# Fitting a minibinder to a stress responsive barrel domain

A tryptophan in a loop marks this site on the target, the Stress responsive A/B Barrel Domain from Cyclobacteriaceae. The site also spans strands and a helical surface. The binder is a 63-residue minibinder with three helices.

Target sequence: MPNRRKFMAVLTTLGLGAFISNQIHAKTNANMIVHQVFFWLNDPDSDLKTVMDGCRKIAQTKSVKDFKIGVPAGTSRREVVDHSFHISLTVYFDSIADHDLYQSDPVHLQFVADHKDKWSEVKVYDFEV

Starting binder: MSSLASLEALENYERMYEIMKKKGLRFKFSAFFAQFEAVLSSKLSKKEKLEIMKELFFEFFYI

In silico complex, binder last:
Amino acid sequence: MPNRRKFMAVLTTLGLGAFISNQIHAKTNANMIVHQVFFWLNDPDSDLKTVMDGCRKIAQTKSVKDFKIGVPAGTSRREVVDHSFHISLTVYFDSIADHDLYQSDPVHLQFVADHKDKWSEVKVYDFEV
Amino acid sequence: MSSLASLEALENYERMYEIMKKKGLRFKFSAFFAQFEAVLSSKLSKKEKLEIMKELFFEFFYI
């Protein structure tokens, strides 16, 4: 039937198949997640080392892609620069799902249970790269 | 959140609760335990329980 072949050609010309394929490929190229955490400690002289050691443990859990842990840098003081935090933890994930697995990991749970009373503030920035 | 990620998060929330209970954390996190256990024993739908359990973990543990 020539009409059936002509009908299939029209569907291909309208790009329906390519549109569906492009949507599938776009979803498989999901962005990486950066989870940046800044800690203000109640008594950094007493607790900096133990909280930082805890950060190293959670940063090495199975869903983590990469991490950086630091302290305020000795850069010039400017109004837009906040040097008042005590610990910076940056964690990289391949997906939101990996971030959620990190948050629910027993190692992460234990970290929060052990150290929540040692900080006065935690500030988090989650963004895509 | 995808449907698969939501199901994994639910299973993890309940598993984390059981781990915390076994570790004896009830005293330190008494408000969390009281609220989580109230949700577990409620007649809320599965979807409603999931939303509240997620919010409880966000409030007490997500950083």

All structures and outcomes here are predicted by a model, and none comes from an experiment. Each candidate is made by editing the template, the best binder so far.

## Helix 3 and the tail

Does a candidate with Glu48Lys and Phe58His at least match the starting template?

Prediction: Yes, it far surpasses it and becomes the template. The starting binder has no reliable placement on the target. Neither new helix 3 residue makes a steady contact, so contacts leave the gain unexplained.

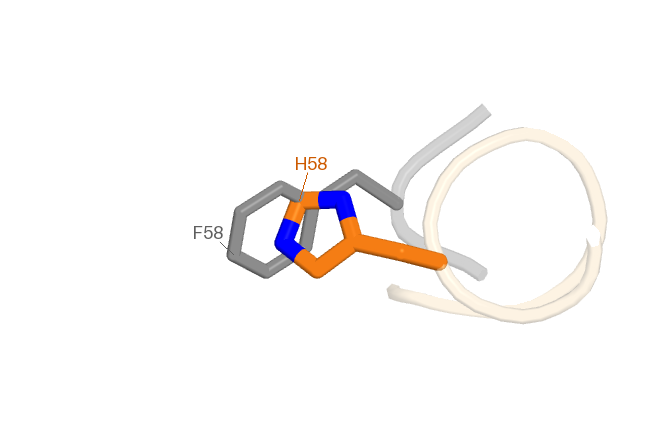
Phe58His, with the old side chain gray and the new one orange; target residues, blue elsewhere, are too distant to appear. These views use one predicted model apiece and draw its polar contacts as dashes; only those that persist from model to model count as bonds in the text.

Are Asn12Gln, Phe57Tyr and Ile63Val worth keeping?

Prediction: Yes, binding improves, and all three carry forward. In helix 3, Phe57 only grazes target Leu109, whereas Tyr57 packs against target His108, Leu109 and Val112 and hydrogen-bonds to His108. Terminal Val63 stays against target Phe39 and Phe111, while Gln12 in helix 1 loses a hydrogen bond to target Ser104. The binder also shifts, and no single edit can take credit.

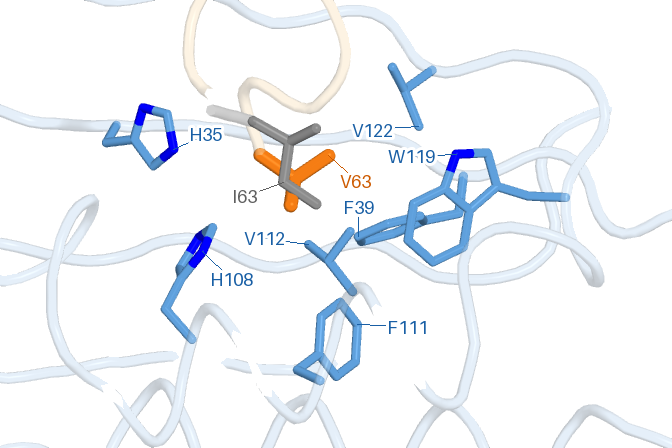
Ile63Val among target His35, Phe39, Phe111, Trp119 and Val122.

## Helix 1 and the following loop

How do Arg15His and Ile19Thr affect binding?

Prediction: They impair it greatly. Arg15 hydrogen-bonds to target Gln110, which the shorter histidine hardly reaches. Thr19 still meets target Ala113, but offers less hydrophobic surface than isoleucine. Either change could matter.

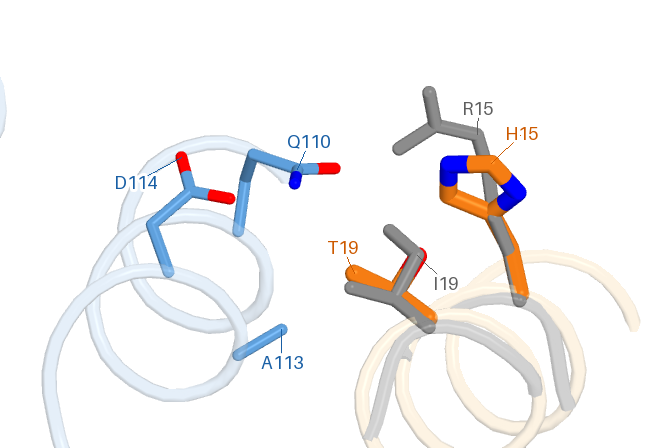
Ile19Thr and Arg15His beside target Gln110, Ala113 and Asp114.

Are Tyr13Asn and Met20Leu a help, a hindrance or neither?

Prediction: A major hindrance. In the template, Tyr13 rests on target Leu109 and Met20 on target Ala113; the candidate has no reliable placement. Small, polar asparagine may cover leucine poorly, though its effect is not isolated.

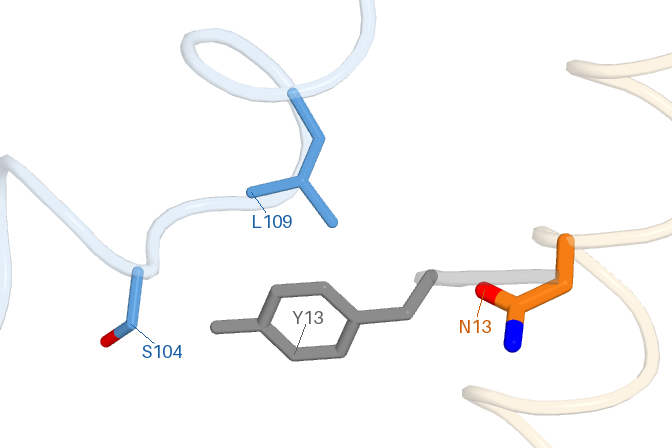
Tyr13Asn, overlaid on the template's pose, with target Ser104 and Leu109.

Does a candidate with Ile19Ser, Leu25Lys and Phe29Trp measure up to the template?

Prediction: No, it falls far short. The original residues lie against target Ala113, Asp117 and Lys116, respectively, and the candidate cannot be confidently placed. Making two hydrophobic side chains polar while enlarging a third may disrupt this edge.

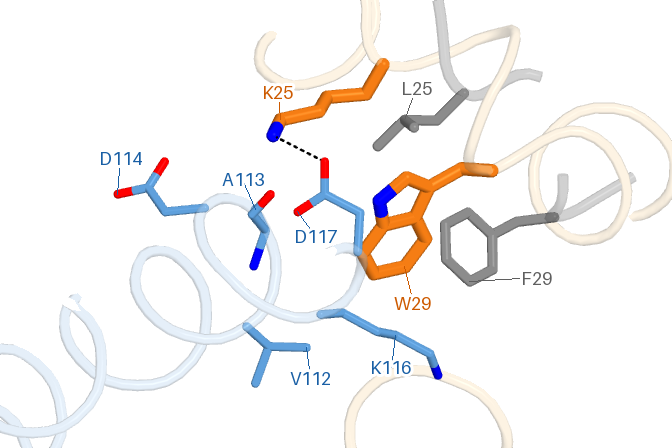
Phe29Trp and Leu25Lys near target Ala113, Lys116 and Asp117.

Is Met16Ser worth adopting?

Prediction: Yes, binding improves, and the template takes this edit. Met16 packs against target Leu109 and Ala113. Ser16 instead meets target Pro106 and hydrogen-bonds to the Ser104 backbone. The binder shifts, its Gln12 gaining hydrogen bonds to target Leu101 and Ser104. A small hydroxyl side chain probably lets helix 1 settle differently.

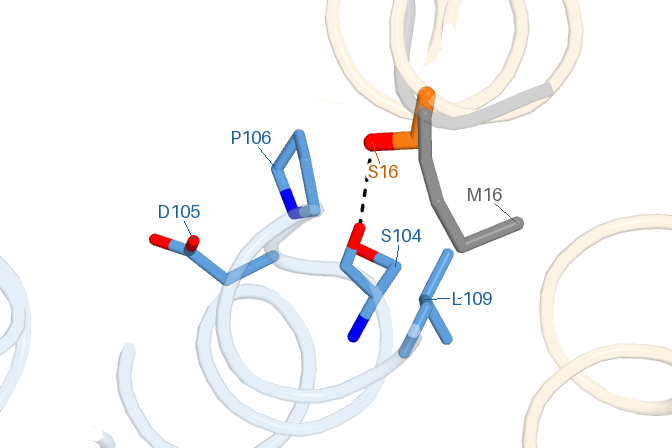
Met16Ser, with the old binder overlaid on the new pose, beside target Ser104, Pro106 and Leu109.

What does Leu10Tyr do to binding?

Prediction: It impairs binding severely. Neither residue touches the target steadily, so contacts offer no explanation. The larger ring might disturb the binder's own fold.

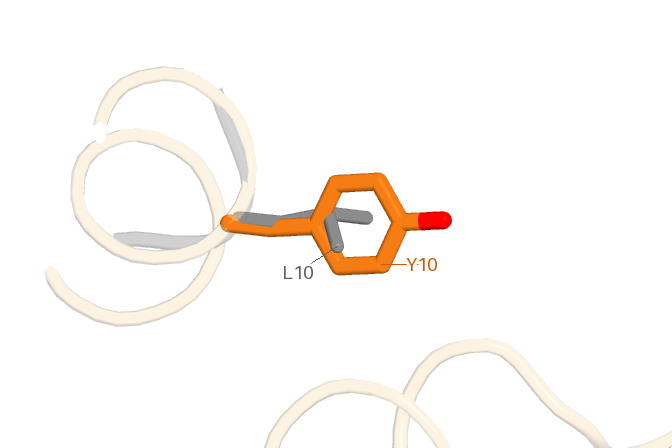
Leu10Tyr, with no target residue near enough to draw.

## The loops and helices 2 and 3

Do Phe29Met and Phe61Tyr help, hinder or do neither?

Prediction: They hinder greatly. Loop residue Phe29 touches target Ala113, and Phe61 in helix 3 covers target Leu109 and Val112. The candidate finds no dependable pose. An added hydroxyl may suit that nonpolar patch poorly, but the loop edit could also be responsible.

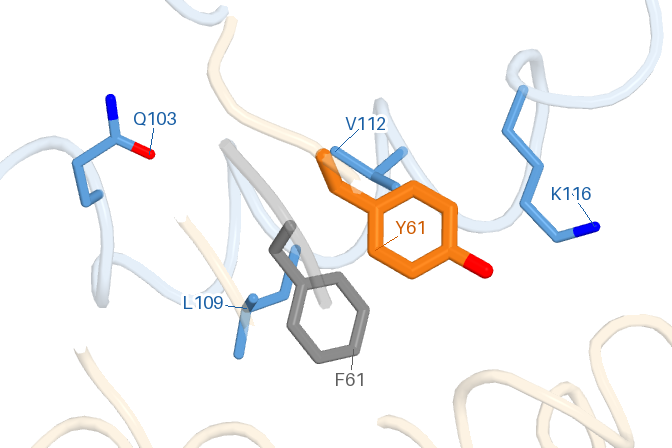
Phe61Tyr with target Gln103, Leu109, Val112 and Lys116.

Is a candidate with Leu44Asp and Phe61Lys at least as good as the template?

Prediction: No, it is far worse. Loop residue Leu44 has no lasting target contact, while Phe61Lys replaces the ring covering target Leu109 and Val112 with a charge. Placement again becomes uncertain, consistent with a preference for phenylalanine there.

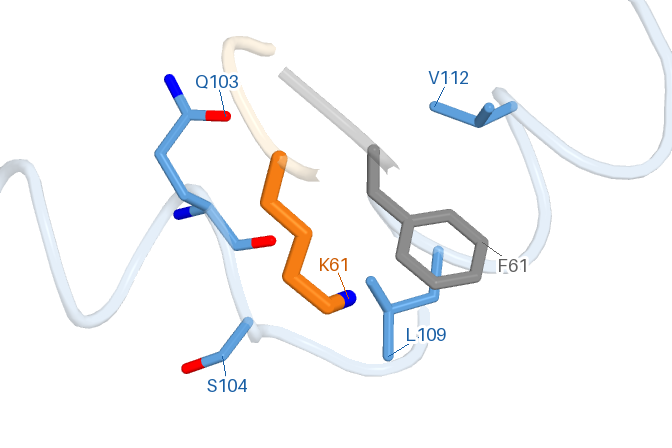
Phe61Lys, overlaid on the template's pose, near target Leu109 and Val112.

Would Gln35Glu and Ala38Lys be worth keeping?

Prediction: Not especially; binding barely changes, and the template stands. Neither helix 2 position steadily contacts the target before or after, which may be why charges are tolerated.

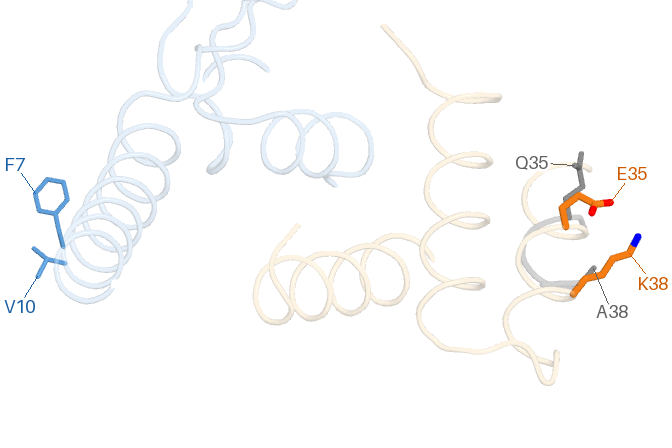
Gln35Glu and Ala38Lys with target Phe7 and Val10.

How does binding fare with Leu56Glu and Tyr62Leu?

Prediction: It is greatly impaired. In the tail, Tyr62 packs against target His35, His99 and Gln103 and hydrogen-bonds to His99 and Asp126. Leucine lacks both ring and hydroxyl, and no reliable pose emerges. Leu56 has no steady target contact, but a charge there might unsettle helix 3.

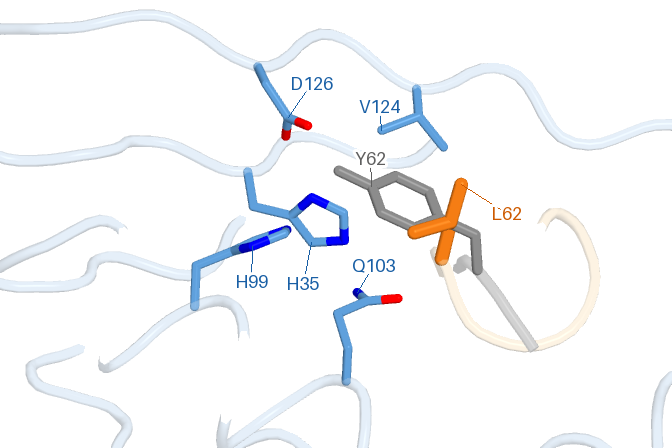
Tyr62Leu among target His35, His99, Gln103, Val124 and Asp126.

What is the verdict on His58Lys: help, hindrance or neither?

Prediction: A large hindrance. In the current template, His58 hydrogen-bonds to target Asp100 and leans on target Gln103. Lysine keeps neither contact despite its complementary charge, suggesting that histidine's shape and bonding geometry matter more.

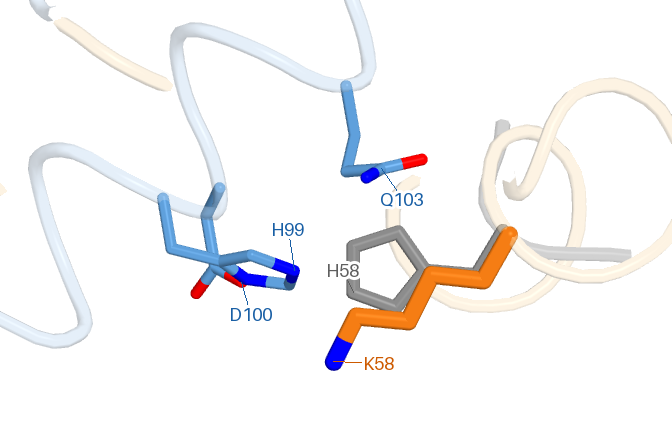
His58Lys near target His99, Asp100 and Gln103.

## Along the target's helical face

Does a candidate with Ala9Leu and Lys54Arg clear the template's bar?

Prediction: Yes, it surpasses the template and replaces it. In helix 1, Ala9 only brushes target Leu101, whereas Leu9 packs against target Ala97, Asp100 and Leu101. In helix 3, Arg54 still touches target Asp100 but loses lysine's salt bridge. Leucine's reach plausibly explains the gain, though the edits are not separated.

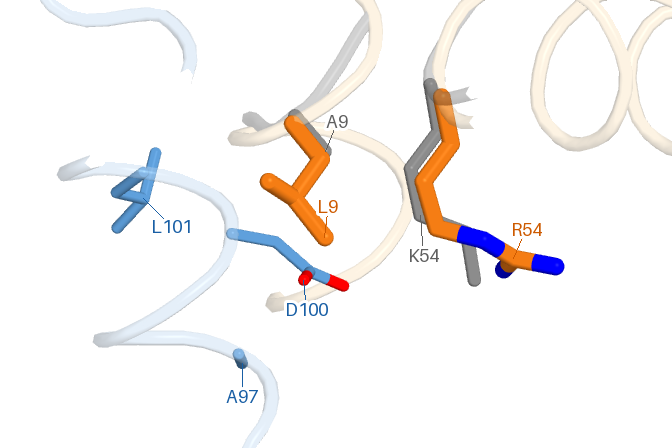
Ala9Leu and Lys54Arg beside target Ala97, Asp100 and Leu101.

Do Gln12Asn, Leu25Lys and Val63Ile merit keeping?

Prediction: No, binding declines sharply. Asn12 keeps the hydrogen bonds to target Leu101 and Ser104, and Ile63 trades target Phe111 for Val112. Lys25 loses leucine's contact with target Ala113, and binder Lys28 loses its hydrogen bond there. A loosened loop is one possible cause.

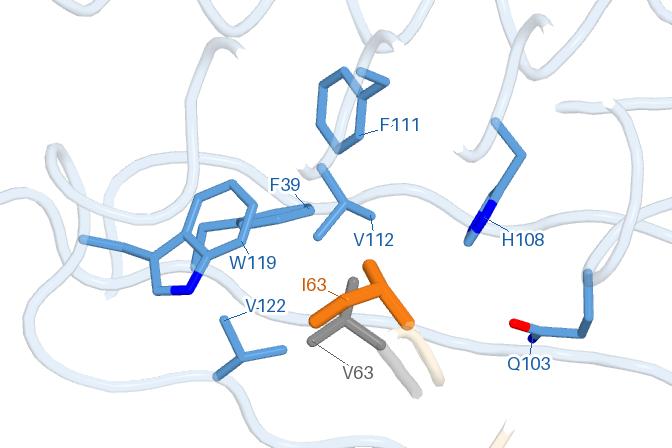
Val63Ile, with the old binder overlaid on the new pose, among target Phe39, Phe111, Val112 and Trp119.

What is the binding outcome of Ile19Leu, Arg54Pro and Phe60Asn?

Prediction: Impaired binding. Leu19 keeps isoleucine's contact with target Pro106. Position 60 exchanges a glancing touch on target Val112 for a hydrogen bond from its backbone to target Lys116. Pro54 loses contact with target Asp100 and may distort helix 3, perhaps outweighing that new bond.

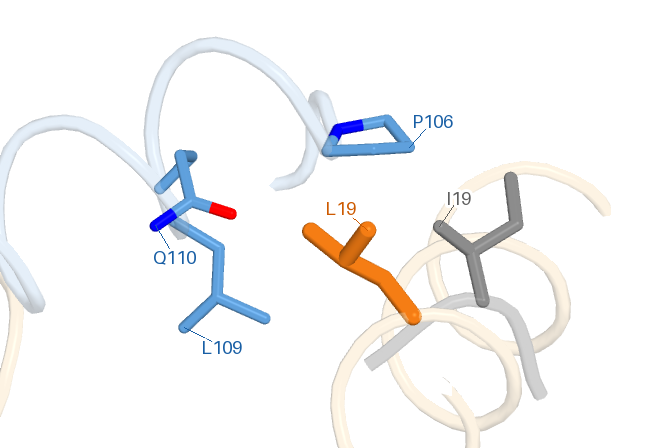
Ile19Leu beside target Pro106, Leu109 and Gln110.

Are Lys23Glu, Phe29Asp and Arg54Asp a help, a hindrance or neither?

Prediction: A severe hindrance. In the template, Lys23 hydrogen-bonds to target Gln110, Phe29 rests on target Ala113 and Lys116, and Arg54 meets target Asp100. The candidate has no dependable placement. Losing the ring and putting an acid near Asp100 could both contribute.

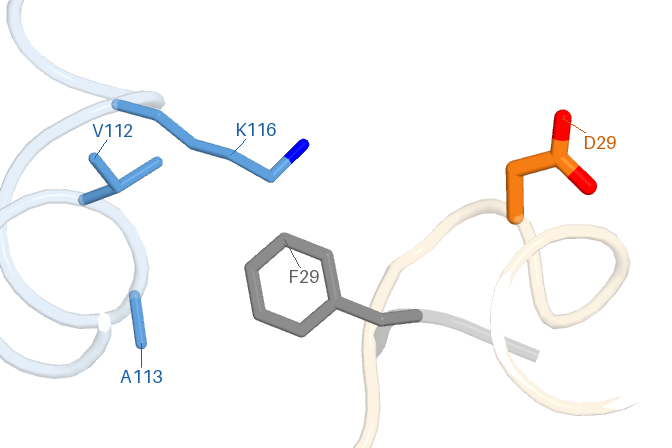
Phe29Asp, overlaid on the template's pose, near target Val112, Ala113 and Lys116.

## The whole interface

The best design carries Ala9Leu, Asn12Gln, Met16Ser, Glu48Lys, Lys54Arg, Phe57Tyr, Phe58His and Ile63Val. It is predicted to bind far better than the start, with a confidently modelled interface.

Final binder: MSSLASLELLEQYERSYEIMKKKGLRFKFSAFFAQFEAVLSSKLSKKKKLEIMRELYHEFFYV

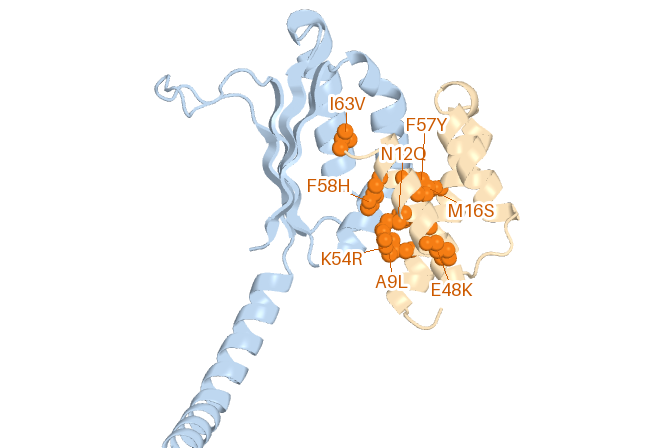
The final complex, with the target pale blue, the binder pale orange and side chains that differ from the start as orange spheres.

In the binder's tail, the predictions favor a compact hydrophobic Val63 against target Phe39, Phe111, Trp119 and Val122, and an aromatic Tyr62 hydrogen-bonding to target His99 and Asp126. In helix 3, they favor the rings of Tyr57 and Phe61 over target Leu109, and His58 at target Asp100. Helix 1 does best with hydrophobic Leu9 on target Leu101, and polar Gln12 and small Ser16 bonding to target Ser104. Nonpolar Leu25 and Phe29 cover target Ala113.

Among these, only Ser16 and His58 are supported by single edits; the rest are inferred from grouped edits and contacts. The predictions argue directly against tyrosine at binder position 10 and lysine at 58. More tentatively, they disfavor charges at 25, 29 and 61, proline within helix 3, and removing the rings of Tyr13 or Tyr62.